Client: A tryptophan on one of the target's strands stands out at this site. The target is an MPN domain-containing protein from Chloroflexota: MQALEQEHLRVMLLDRRNRVMEIVDLYRGSVSSSQIRVGEIFREAVRKNASAIIVAHNHPSGDPTPSPDDVAVTRAILQAGKLLDVDVLDHLVIGQGCWVSLKERGLGFS

The starting minibinder is: MRLRELIRLSLQGIIDLLFNGRPAPPPFESEEEAEEALRAAGLDPDDVYDDDYVFPIYLPDGGVLPMPRRRRRRQ

In silico complex, binder last:
């Protein structure tokens, strides 16, 4: 799973009954996450009336430690979710054989 | 099973679904099995309705990820 050689950001869409509706792949490669627009993260969630999302991306380096940009993006995602009435349940960073939950760490979520 | 282990199992299942298409094996095969795991971890499945954190998550092939809520005072 963590064998991806490029950075991917993926969004899991959940309906009101917490069923997985869709998984959306937004980008891959070395594009900086600071260049992704928060609206792109929510586009399919809004279009399909998703109740909640989970956001995840991998670090090709294998180190799942969230960057300052990851935390800043997480705060922006949470703010947008409040405005759009879409719950953001977690942001996961995936490394080599390991991962970090930003919600568990209180990074951007509290 | 301890609460931390249950949370970690469920998050691993989410990661596997996001990047591998499905957990193999799924952590639980039914809602009933997931509820038993919650009770074994010391949680009441009927208390998972807290507005701050929504669990469980239902997989497309019938598996369940019972993500227990972080407890919050209701008072």

Consultant: That is target W99, contacted by the binder's first helix, which also reaches target M12, I23 and I94. A binder strand runs along the target loop at N18 and V20. All structures and binding effects here are predictions, with no binder made or tested.

Client: What about substituting L17Y, L18W, Y53D and P56N in the binder?

Consultant: That variant comes out behind in the prediction, with no reliable pose. Both helix leucines originally rest against target M12 and I23, but no substitution can be singled out.

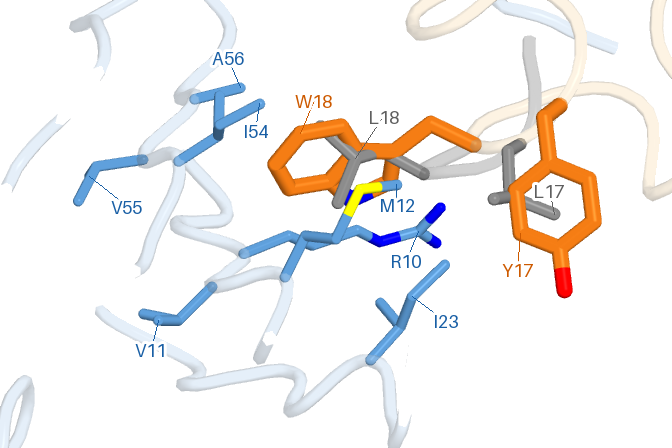
L18W and L17Y near target M12 and I23, with old side chains gray, new ones orange and target residues blue. Dashes in these pictures mark polar contacts in a single prediction; only those that persist from model to model count as bonds in the text.

Client: And R4Y, R8M, L18E and V54E?

Consultant: Far behind, and the placement is uncertain. R4Y removes the charge that pairs with target E104, while L18E brings a carboxylate to a greasy patch; either could hurt.

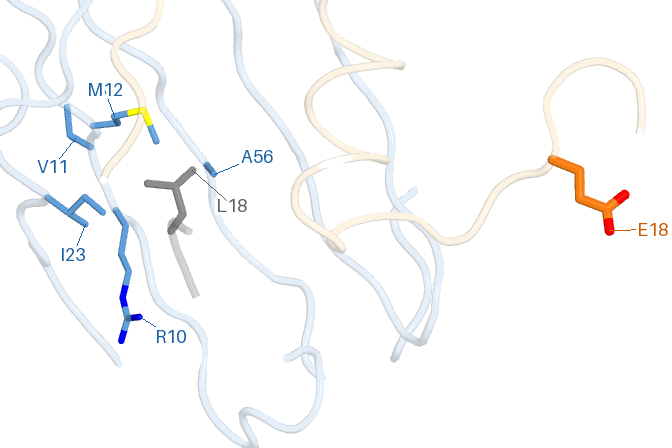
L18E laid onto the earlier pose, near target R10, M12 and I23.

Client: L18M, F55I, P56L and P68L?

Consultant: The prediction puts this far ahead, making it the parent sequence. Binder M18 keeps leucine's contacts and adds packing against target R10, V11 and A56, perhaps because its flexible chain follows the surface better. Binder I55 meets target L89, and the backbone at L68 and R69 hydrogen-bonds to target K103. The substitutions share the credit.

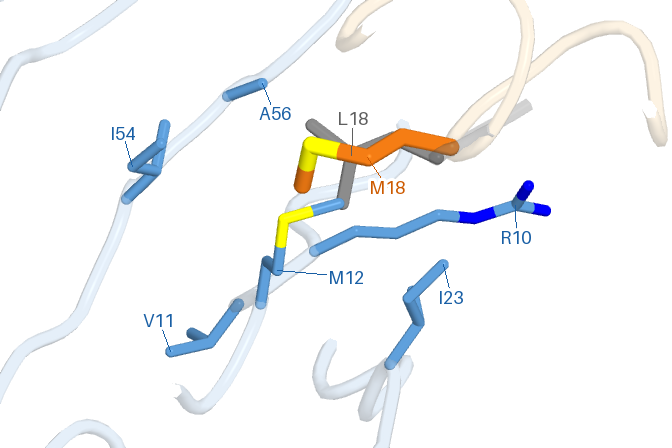
L18M among target R10, V11, M12, I23 and A56.

Client: From that parent, Y58W, L59F, L68I and R71V?

Consultant: It falls far behind. Binder W58 keeps the backbone pairing with target N18 and V20 but stops packing against N18, and V71 lets go of target S110. These modest changes hardly explain the drop.

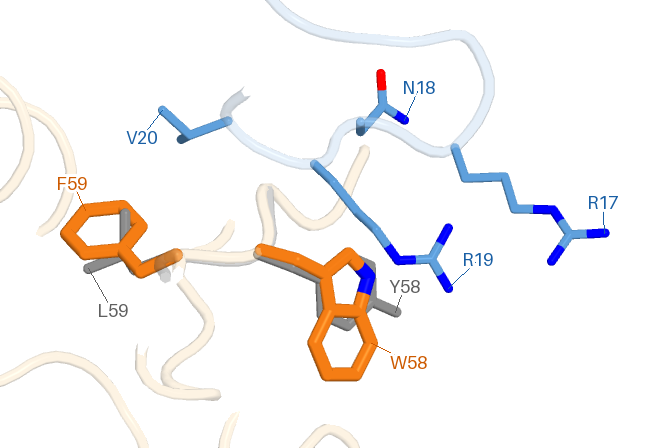
Y58W and L59F beside target N18, R19 and V20.

Client: I14E, M18E, F19M and P60V?

Consultant: Again far behind, without a dependable pose. Glutamates replace helix residues lying against target M12, and burying charge there is probably costly.

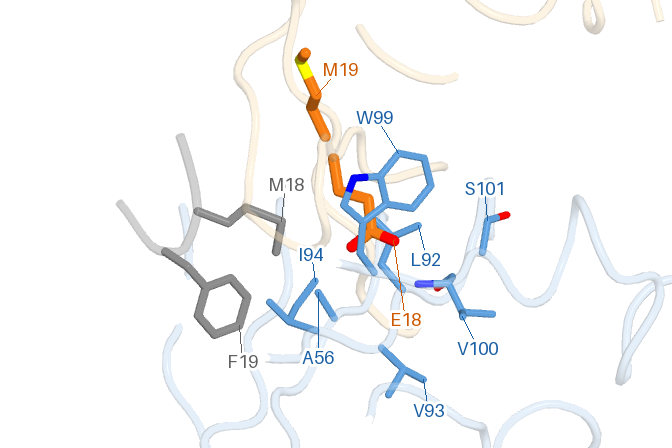
M18E and F19M laid onto the earlier pose, with target A56, I94 and W99.

Client: How about M18W, F19S, I55H and L68D?

Consultant: These leave the variant far behind, its position unresolved. Serine presumably cannot cover target R10, A56, H57 and I94 as binder F19 does, and tryptophan may crowd methionine's site.

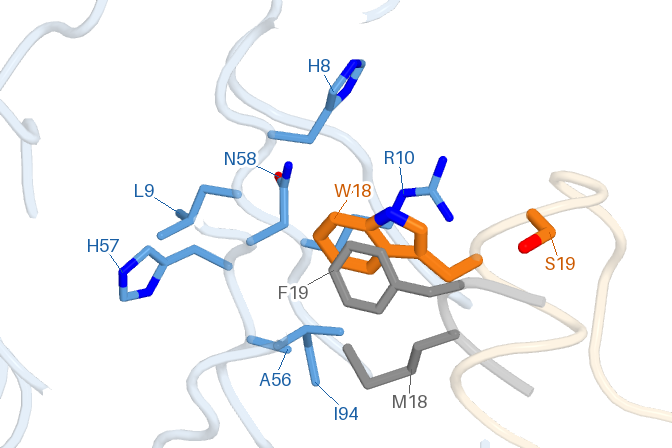
M18W and F19S near target R10, A56, H57 and I94.

Client: I15M, M18L, F19Y and I55Q?

Consultant: This one comes out behind. Binder L18 gives up methionine's extra reach, M15 loses target L92, and Q55 loses target L89. Binder Y19 hydrogen-bonds to the backbone of target H8 but leaves A56 and H57, so the new bond apparently cannot offset the thinner packing.

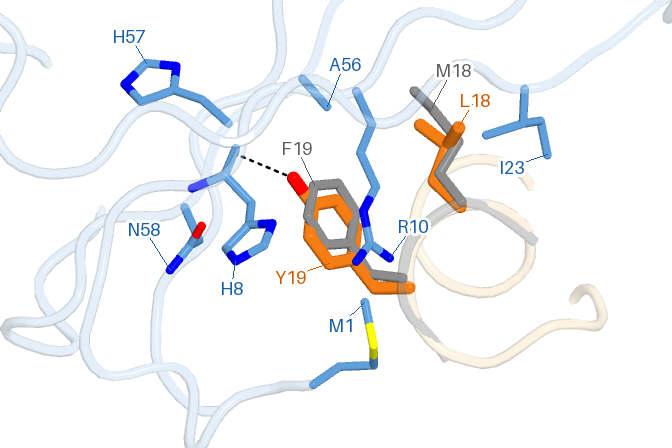
F19Y and M18L with target H8, R10, A56 and H57.

Client: R4H, R8E, I57A and R69Y?

Consultant: The prediction places it far behind. The parent's R4 and R8 form salt bridges with target E104, and its R69 with target D87; all disappear. Binder Y69 gains a hydrogen bond to target D90, while the small A57 only grazes target L14.

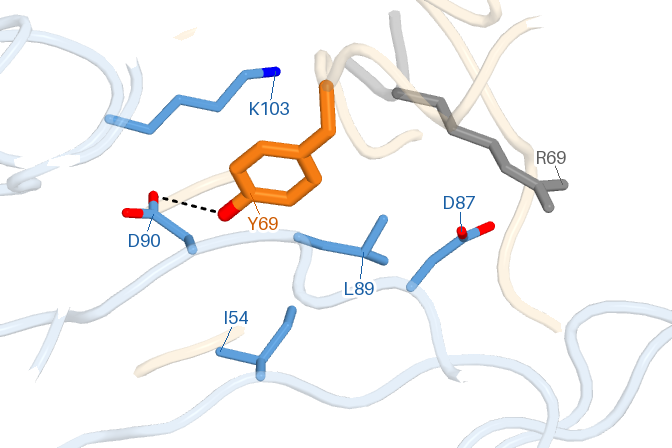
R69Y near target D87, L89, D90 and K103.

Client: R8Y, I14V, F19W and R71E?

Consultant: Far behind, with no trustworthy pose. R8Y forfeits a charge facing target E104 and I14V shortens a side chain against target M12 and I54, but individual effects remain unclear.

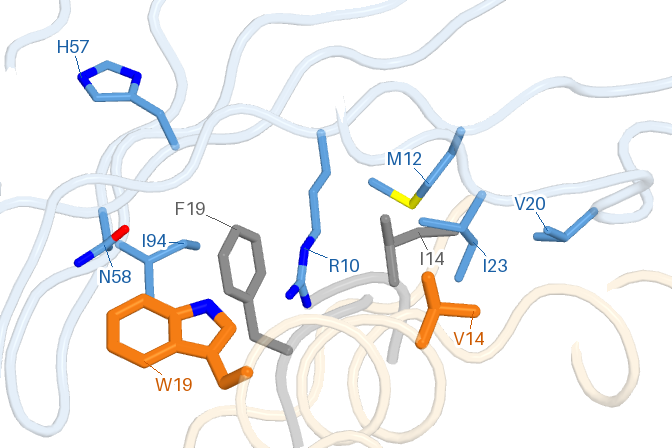
F19W and I14V with target R10, M12, H57 and I94.

Client: R8K, L56G, I57V and L59Y?

Consultant: The variant lands far behind. Its pose shifts, and binder K8 still touches target W99 but misses E104 despite keeping its charge. Glycine may loosen the strand, although binder V57 retains target L14.

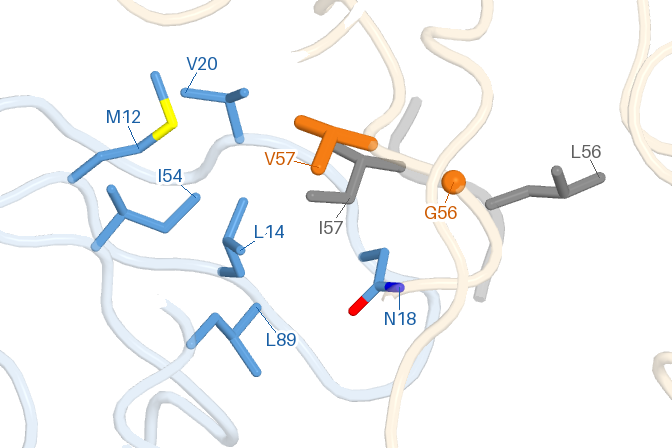
I57V and L56G near target L14, N18 and V20.

Client: Q12L, M18V, L56Q and Y58L?

Consultant: It trails far behind, with no clear docking position. Leucine lacks the amide of binder Q12, which hydrogen-bonds to target W99, and valine is probably too short to match methionine's reach.

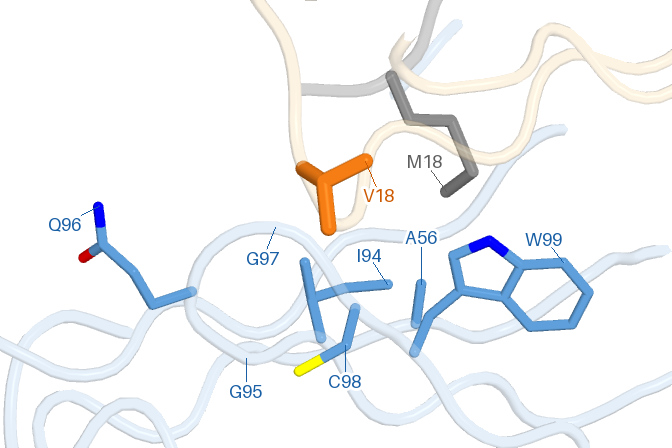
M18V laid onto the earlier pose, with target A56, I94 and W99.

Client: R4I, R8H, Q12N and M18F?

Consultant: Also far behind, and no convincing pose emerges. Both arginines facing target E104 go, and the amide beside target W99 sits on a shorter chain, so phenylalanine's role is obscured.

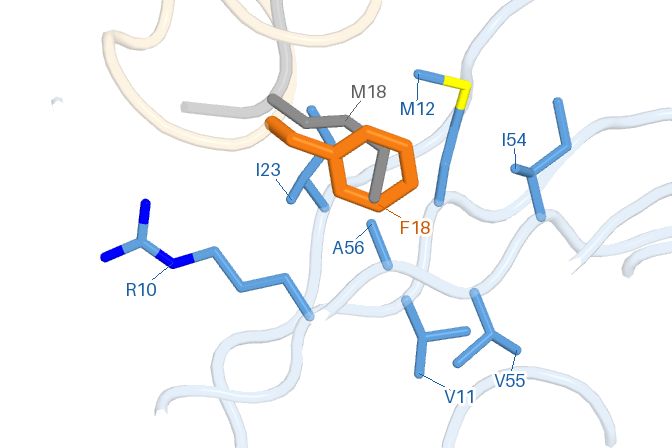
M18F among target R10, M12, I23 and A56.

Client: L11F, Q12M, I57V and R69A?

Consultant: This set comes out far behind, with its placement in doubt. Losing the parent's hydrogen bond to target W99 and salt bridge to target D87 could contribute.

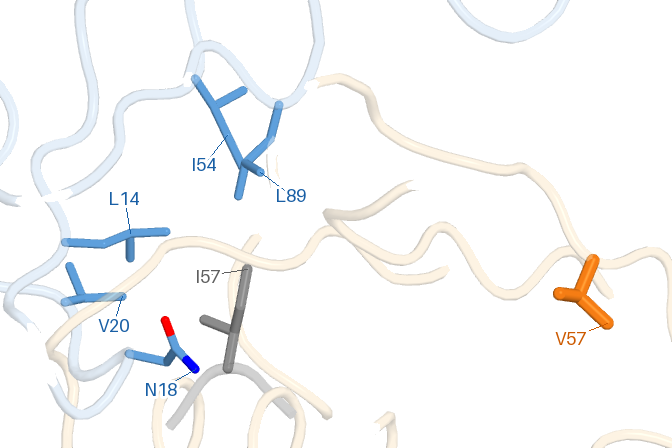
I57V laid onto the earlier pose, near target L14, V20 and I54.

Client: L17Y, F19W, L38V and D52Y?

Consultant: It comes out ahead in the prediction and becomes the parent sequence. Binder W19 keeps phenylalanine's partners and extends to target H8 and N58, while Y17 holds target M12 and I23 as leucine does. Binder V38 and Y52 make no lasting contact. The broader ring is a plausible cause, though F19W and L17Y each appear in earlier variants that fall behind, so accompanying substitutions seem to matter.

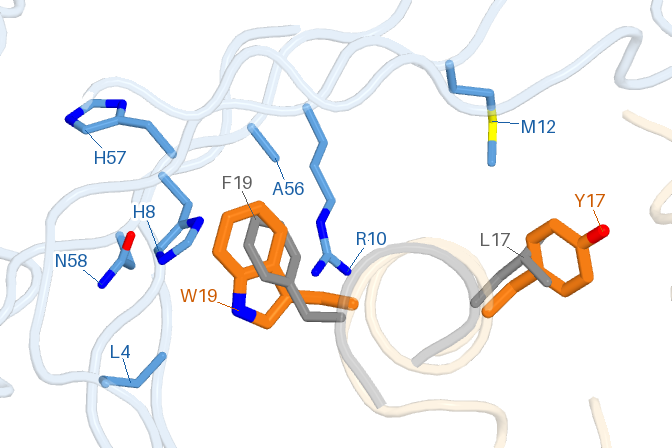
F19W and L17Y with target H8, R10, M12, H57 and N58.

Client: On this parent, L11F, Q12D, I57R and R72M?

Consultant: Far behind. Binder F11 adds target S101, D12 keeps the hydrogen bond to target W99 without the packing, and R57 hydrogen-bonds to target N18. Yet the unchanged R4 and R8 lose target E104, which may outweigh those gains.

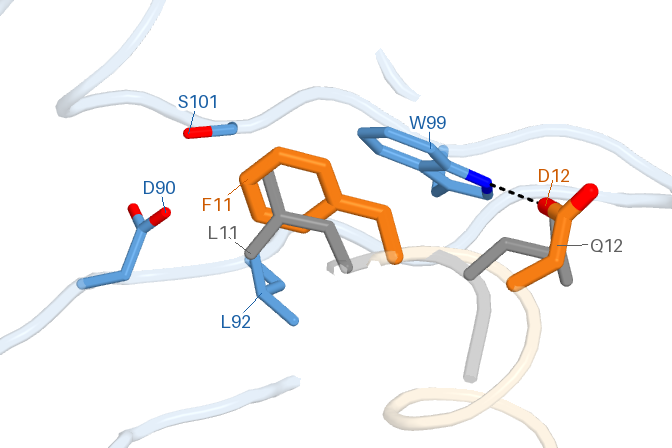
L11F and Q12D near target L92, W99 and S101.

Client: R8K, Q12V, Y17F and R69Q?

Consultant: The prediction has it behind. Binder K8 again misses target E104, V12 cannot hydrogen-bond to target W99, and Q69 trades the salt bridge with target D87 for a hydrogen bond. Binder F17 keeps tyrosine's contacts, suggesting the polar losses matter more.

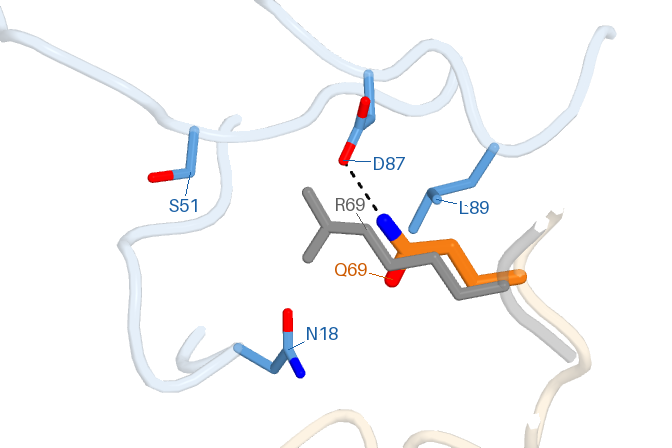
R69Q beside target D87 and L89.

Client: M18F, L59K, M67L and R72E?

Consultant: That variant drops far behind. Binder F18 adds target I54 and V55, but R4 loses target E104, L11 loses target L92, and I14 loses target M12. The rigid ring may gain local contact by unseating the rest of the helix.

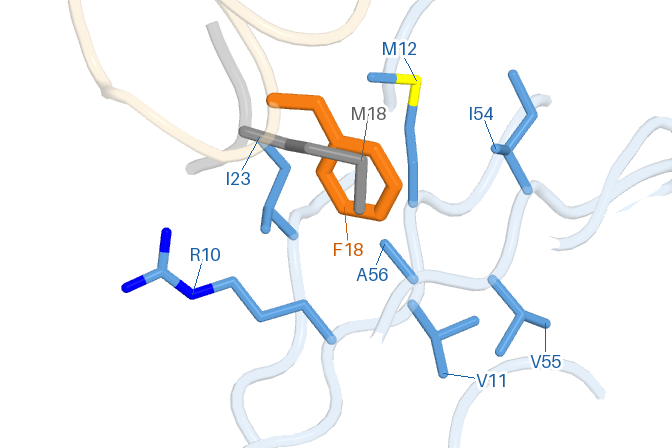
M18F with target M12, I23, I54, V55 and A56.

Client: Which design is best overall?

Consultant: The one carrying L18M, F55I, P56L and P68L, plus L17Y, F19W, L38V and D52Y. It comes out far ahead of the start in the prediction, with a confidently modelled interface: MRLRELIRLSLQGIIDYMWNGRPAPPPFESEEEAEEAVRAAGLDPDDVYDDYYVILIYLPDGGVLPMLRRRRRRQ

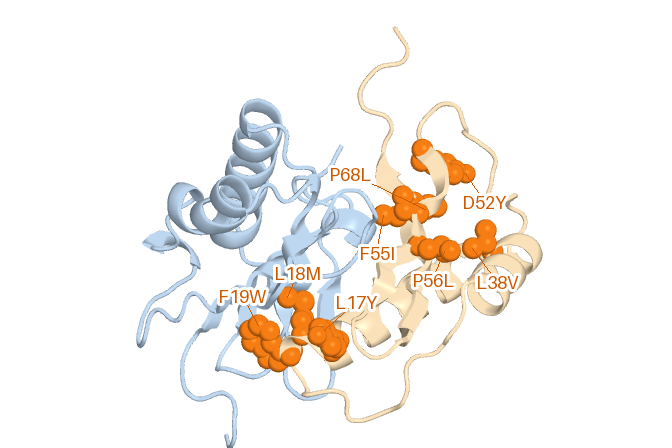
The final complex, target pale blue and binder pale orange, with side chains that differ from the start as orange spheres.

Client: So what does this target want?

Consultant: The predictions favor a helix with a hydrophobic face: binder L11 and I15 against target L92 and W99, and I14 and Y17 against target M12. They favor flexible methionine at binder position 18 and a broad aromatic at 19, spanning target R10, H57 and I94. Around that core, they favor binder Q12 hydrogen-bonding to target W99, and arginines at 4 and 8 for target E104 and at 69 for target D87. On the strand, binder I57 covers target L14 while Y58 pairs with the backbone of target N18 and V20.

Since the substitutions come in groups, the cautions are inferences: avoid acids on the hydrophobic face, large rings or short side chains at binder position 18, and replacing those arginines, even with lysine at 8.